# Designing a minibinder against ATP synthase subunit delta

Target, ATP synthase subunit delta: MSSVLLKAVARRYAEAIYAMAKKAGNIDEQLQELIKVREILKGHDELKRAVEVPTLPDQVKKSILDKLLKKRVSKTTLHFLFVLVDKSREVYLEPIISAYEQIQRDENSVVECHVRVPRALTKKLEASLVKRLEDFTGKAVELVVHEDETMLGGMVITIGDRIIDGSIETQLAQIQERLAKIGS

Starting minibinder: SKEELLKEFEELFEELAKIAGKSEEAQIIYFKFYAYAIELEEIIENGEFTDETEKKFKKILKKYKKELKAQ

Predicted structure:
Amino acid sequence: MSSVLLKAVARRYAEAIYAMAKKAGNIDEQLQELIKVREILKGHDELKRAVEVPTLPDQVKKSILDKLLKKRVSKTTLHFLFVLVDKSREVYLEPIISAYEQIQRDENSVVECHVRVPRALTKKLEASLVKRLEDFTGKAVELVVHEDETMLGGMVITIGDRIIDGSIETQLAQIQERLAKIGS
Amino acid sequence: SKEELLKEFEELFEELAKIAGKSEEAQIIYFKFYAYAIELEEIIENGEFTDETEKKFKKILKKYKKELKAQ
Repeated sequence: MSSVLLKAVARRYAEAIYAMAKKAGNIDEQLQELIKVREILKGHDELKRAVEVPTLPDQVKKSILDKLLKKRVSKTTLHFLFVLVDKSREVYLEPIISAYEQIQRDENSVVECHVRVPRALTKKLEASLVKRLEDFTGKAVELVVHEDETMLGGMVITIGDRIIDGSIETQLAQIQERLAKIGS
Repeated sequence: SKEELLKEFEELFEELAKIAGKSEEAQIIYFKFYAYAIELEEIIENGEFTDETEKKFKKILKKYKKELKAQ
């Protein structure tokens, strides 16, 4: 089923432009520009079809897009579209927009992380744990601490459906190493 | 190996991402390299990875490492 492959490729392209928009602090604006491209192409059906024709040279396709869009979207958006042309992924624009929206929704969700410990965390340790979990998940983290006196030591962290069992000091060091993966 | 190649691509992508916001040229380099990374992943997913594939993408990797240093 080509829909599964198309969604996977579109997600990867969406991740590329999302990551850039995130660094630039304009995630919402970047989405609106991609939507604008879609709407402009809808209004020029003949040009849309021409851009999507496989036999038209890439340079001609880029010239069409440049003429339609250079005064209406950022250079970032234009360069992204030119790369789609280079890789024959012009027809992926709509799935890319959908994937971008999904990435944004995922990023805006708060992840609830449950921590089971034998005794209360200090405020300093709790803050450090939240920070590392935020780095690991890439999302805002809400930490829910459960004291469980039956534990011998260490901690058990639950992130959605994943469990990180660091119930002794050695396991805690392993948990920190895994959480640091995002930075490696 | 293809695992080593993928690792090198990911490492270079991370470095290019750090500079992508600094100039129009850096943005273009970032998007172009990212598209090659997607192409490589597709080839591997489809079971089409060959010695010629590895040779091609190592050249691409070398090219973009030079582009990074020029930035």

All structures and effects on binding described here were computed by a prediction model, and none was measured at the bench.

## Along the binder's second helix

The first candidate, K to I at position 32, ranked level with the starting design, which remained the parent. The lysine had only grazed target V83 and D86. With isoleucine the binder docked differently, setting I32 against target R132 and L133, so the tie said little about what the original site prefers.

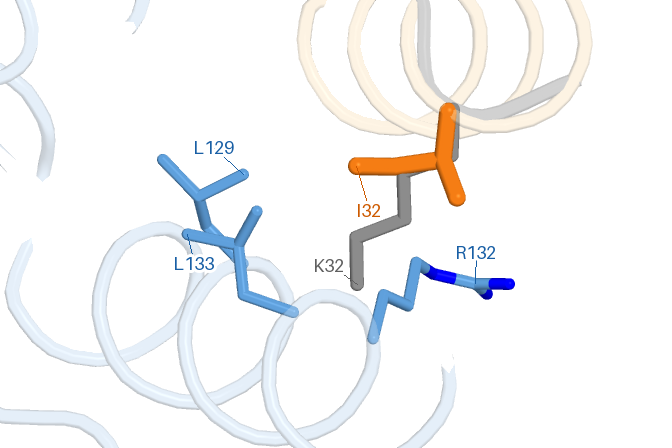
K to I at position 32 near target L129, R132 and L133, with the old binder laid onto the new pose, the old side chain gray, the new one orange and target residues blue. Each close-up shows one of several predicted models, with close polar atoms joined by dashes; the discussion ignores those that don't recur across predictions.

Next came E to Y at position 24 with Y to L at position 34, a pair predicted to be harmless but no improvement. Binder Y24 still lay against target K75 and H79, without the glutamate's salt bridge to the former or hydrogen bond to the latter. Binder L34 gave up the tyrosine's hydrogen bonds to target R12 and settled against Y13 and A16. New contacts elsewhere, including binder I38 against target V9, may have offset these losses.

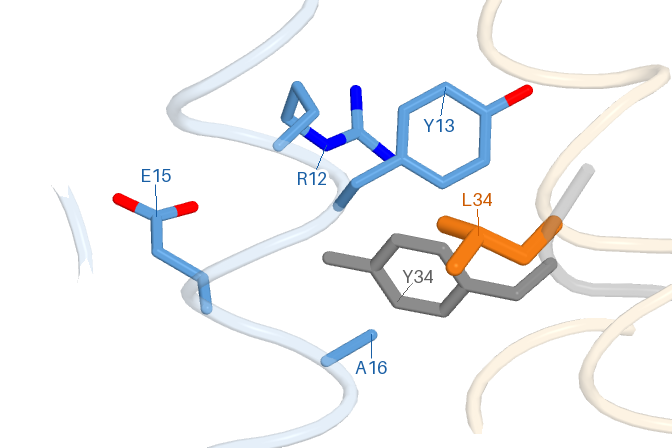
Y to L at position 34, with target R12, Y13, E15 and A16.

Combining Y to R at position 34 with E to R at position 39 also left the ranking essentially unchanged. Binder R34 formed a salt bridge with target E15 instead of bonding to R12, which paired with binder E45. At position 39, the salt bridge to target K87 vanished and the arginine found no lasting partner. This looked like an even trade of polar contacts.

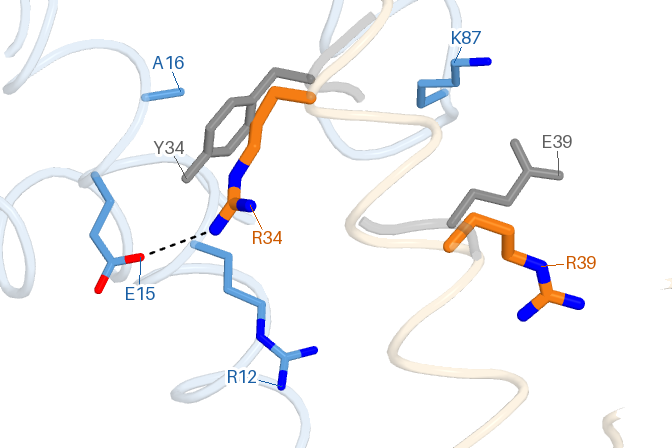
Y to R at position 34 and E to R at position 39, with target R12, E15, A16 and K87.

## Around target M20, T76 and H79

The candidate carrying F to H at position 31 and E to K at position 39 ranked worse. The model could not place it reliably, so only the parent's contacts offered clues. There, binder F31 sat among target I17, M20, T76, F80 and V83, a largely hydrophobic pocket that should suit a polar histidine poorly. Lysine at 39 would have faced the like charge of target K87, but the earlier arginine had been tolerated, making position 31 the likelier suspect.

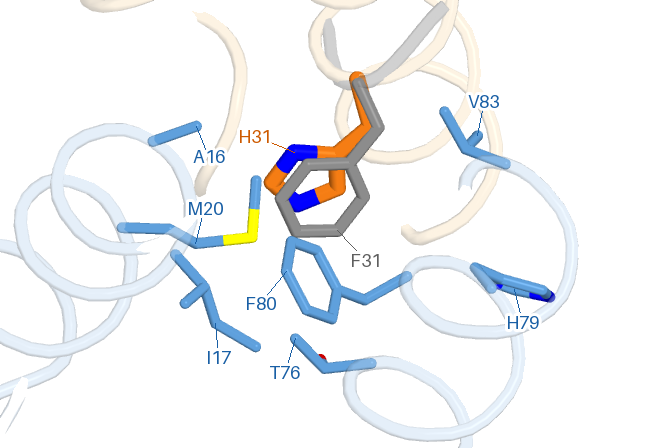
F to H at position 31, with the variant laid onto the parent's pose beside target A16, I17, M20, T76, H79, F80 and V83.

Q to L at position 27, together with Y to W at position 34, was a predicted loss, again with no trustworthy docking. Binder Q27 had rested against target M20 and T76 and hydrogen-bonded to the threonine, which a leucine side chain cannot do. Tryptophan might also have been too bulky beside target R12 and A16.

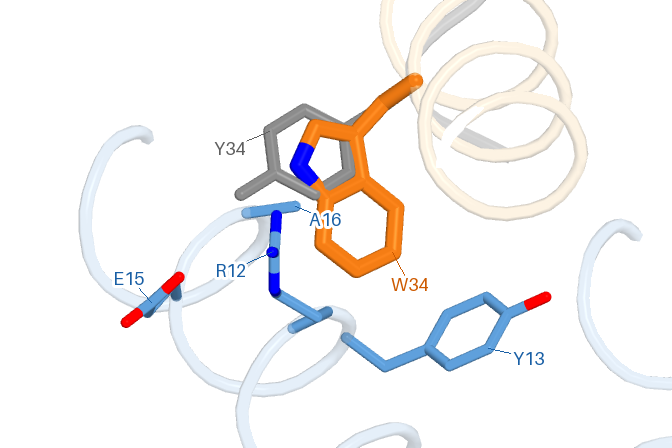
Y to W at position 34, with target R12, Y13, E15 and A16.

The modelled interaction also got weaker with Q to M at position 27 and E to Q at position 39, and the binder's placement was uncertain. Methionine is close to glutamine in length but lacks the amide that bonded to target T76, while a neutral residue at 39 cannot form the salt bridge to target K87.

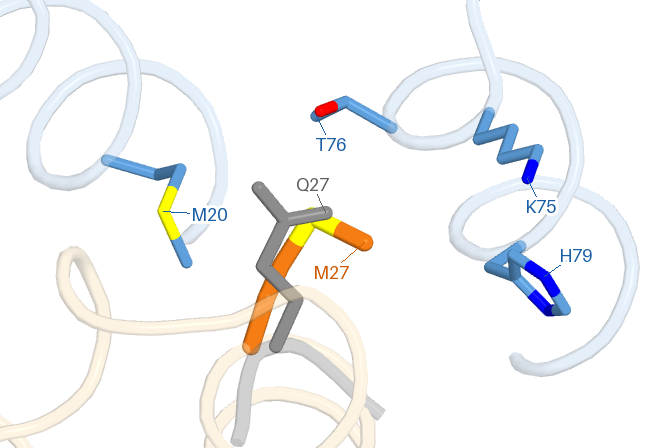
Q to M at position 27, with target M20, K75, T76 and H79.

E to H at position 24 plus Q to W at position 27 was predicted to be harmful and yielded no dependable pose. The substitutions removed the acid paired with target K75 and the amide bonded to target T76. Every replacement of binder Q27 had now accompanied a loss, suggesting that its size and hydrogen bonding mattered, although it was never changed alone.

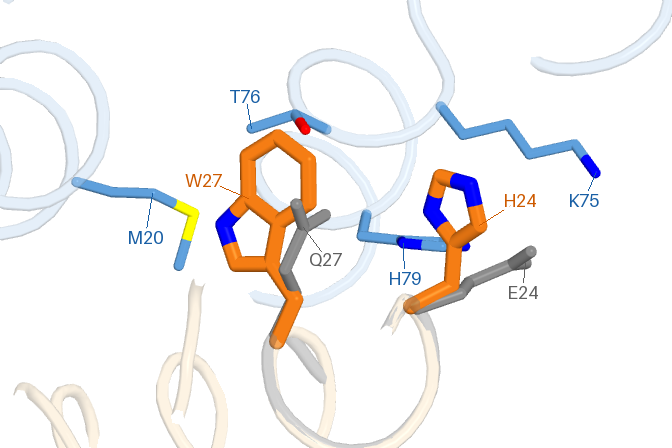
Q to W at position 27 and E to H at position 24, with the variant laid onto the parent's pose beside target M20, K75, T76 and H79.

## Between target R12 and K87, and beside H79

Y to A at position 34 with E to D at position 39 brought a large predicted gain, and this candidate became the parent. Alanine abandoned the tyrosine's hydrogen bonds to target R12 and only brushed A16, while neighboring binder A35 came into contact with target Y13. Binder D39 kept the salt bridge to target K87 and now also nestled against that lysine. Shorter side chains plausibly let the helix sit closer, though the credit could not be divided between them.

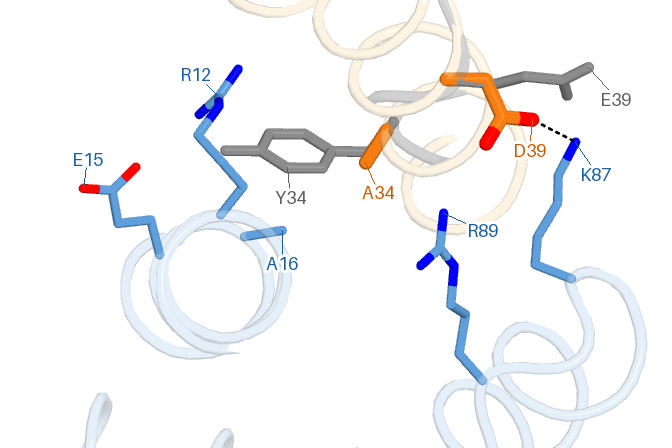
Y to A at position 34 and E to D at position 39, with target R12, E15, A16, K87 and R89.

On its own, I to Q at position 28 ranked worse than this new parent. The glutamine kept the isoleucine's contact with target H79 and added a hydrogen bond to it. Binder Q27 also bonded to that histidine, while binder E24 lost its bond. The rearranged network may have been less favorable, but the contacts did not clearly account for the drop.

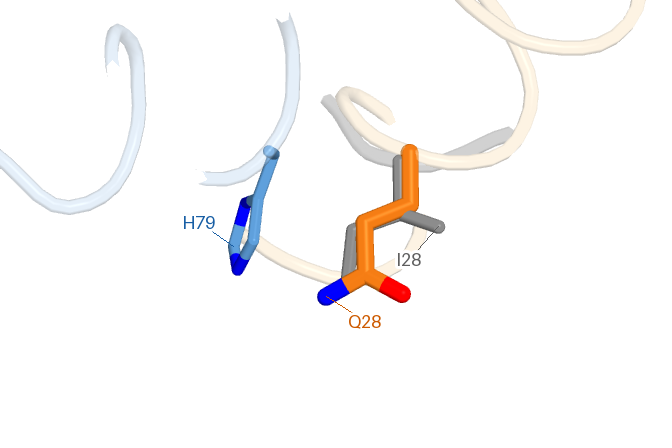
I to Q at position 28, with target H79.

Pairing Y to Q at position 36 with D to E at position 39 weakened the modelled interaction. Binder Y36 had leaned on target K87, which the glutamine scarcely reached. The restored glutamate held the salt bridge but lost the aspartate's close fit, so a looser hold on that lysine was a reasonable explanation.

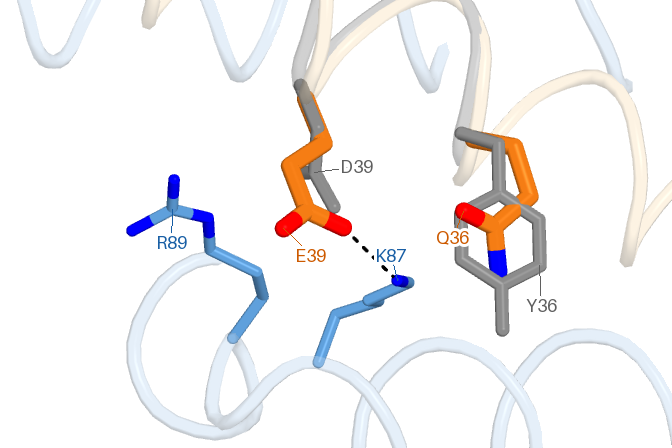
D to E at position 39 and Y to Q at position 36, with target K87 and R89.

Y to D at position 36 alone made no appreciable difference to the ranking and was not kept. A salt bridge to target K87 replaced the ring's contact, apparently an equal exchange. The tyrosine was therefore replaceable, which hinted that position 39 had contributed to the previous loss.

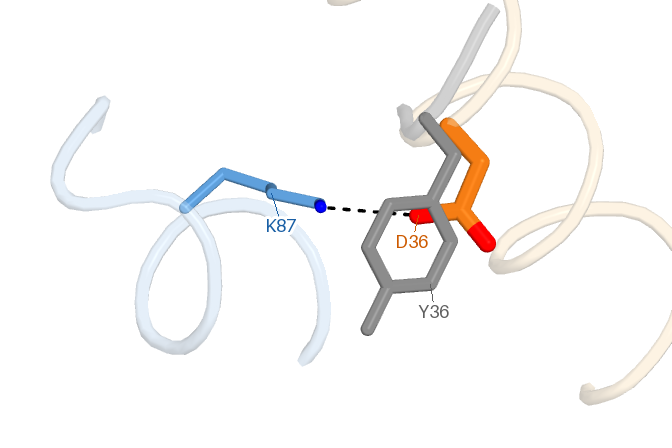
Y to D at position 36, with target K87.

With I to K at position 28 and A to Q at position 37, the candidate ranked better and took over as parent. Binder K28 lay against target H79 as isoleucine had, presumably using its hydrocarbon stem, and lacked the hydrogen bond glutamine had made. Binder Q37 just reached target R12, where alanine had no stable contact, and binder E42 met target L5. These modest changes did not reveal which substitution helped.

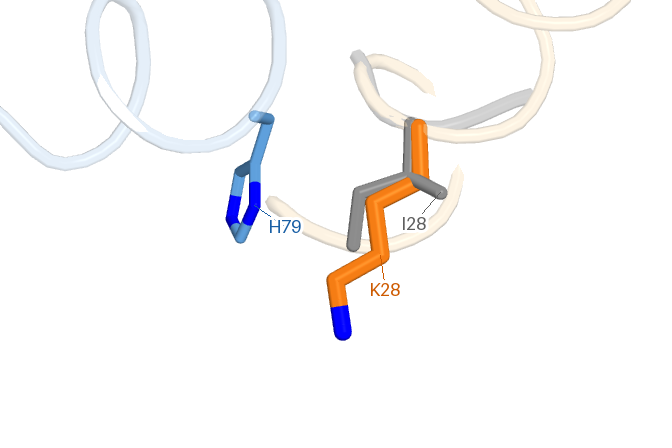
I to K at position 28, with target H79.

## The flanks of the interface

K to D at position 18 and K to G at position 32 together produced a predicted loss. Binder D18, on the first helix, formed a salt bridge with target K23, which the lysine had hardly contacted. Position 32 stayed in marginal contact with target V83. The contacts thus left the result unexplained, although glycine may have destabilized the binder's second helix.

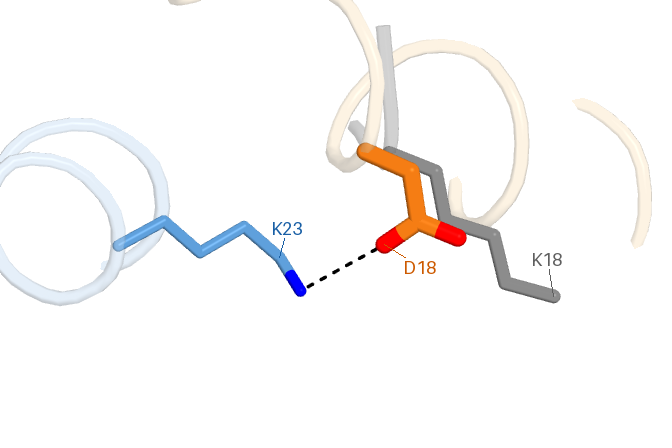
K to D at position 18, with target K23.

E to M at position 41 with E to F at position 42 ranked far worse. The glutamates had formed salt bridges with target R12 and R89, respectively. Binder M41 merely rested on R12, and F42 spread over target M1, L5 and V9. Binder D39 picked up R89, while binder Y36 lost touch with target K87. Hydrophobic contact seemed a poor replacement for charge pairing beside these arginines.

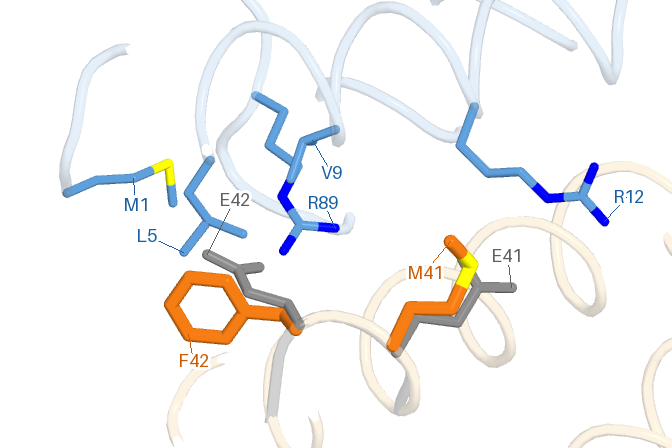
E to F at position 42 and E to M at position 41, with target M1, L5, V9, R12 and R89.

A to L at position 17 was predicted to be helpful and was carried forward. On the binder's first helix, alanine had only skimmed target K23, whereas leucine reached A19, M20 and K23. The gain belonged to this substitution alone, and probably came from covering more of the hydrophobic surface around target M20.

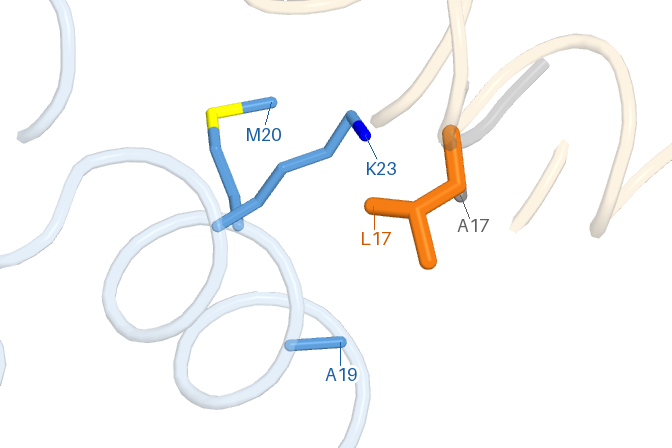
A to L at position 17, with target A19, M20 and K23.

## The resulting complex

That candidate was the best overall, ranking far better than the start with a confidently predicted interface. It carried the new binder residues L17, K28, A34, Q37 and D39.

Its sequence: SKEELLKEFEELFEELLKIAGKSEEAQKIYFKFAAYQIDLEEIIENGEFTDETEKKFKKILKKYKKELKAQ

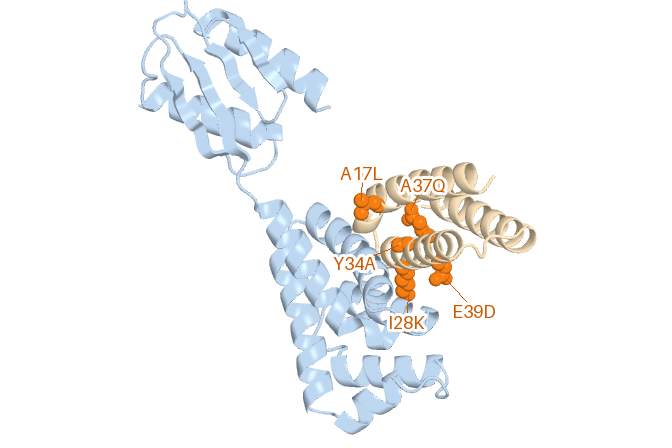
The whole final complex, with the target pale blue, the binder pale orange and side chains that differ from the start as orange spheres.

## What this target wants from a binder

The predictions favor a hydrophobic center with polar edges. Binder F31 supplies an aromatic ring to the pocket of target I17, M20, T76, H79, F80 and V83, and binder L17, Q27 and Y30 surround target M20. Glutamine is favored at 27, where it hydrogen-bonds to target T76. Binder A35 and I38 cover target Y13, and alanine at 34 is favored in combination with aspartate at 39.

Around this center, the predictions favor acids facing the target's basic residues: binder E24 for K75, D39 for K87, E41 for R12 and E42 for R89. Position 24 appears more forgiving, and position 36 accepts tyrosine or aspartate. Lysine at 28 is favored alongside glutamine at 37.

They argue most strongly against making both 41 and 42 hydrophobic, and directly against glutamine at 28. On evidence from paired substitutions only, they also discourage replacing Q27 or F31, or placing tryptophan at 34 or glycine at 32. An added hydrogen bond or salt bridge did not by itself guarantee a predicted gain.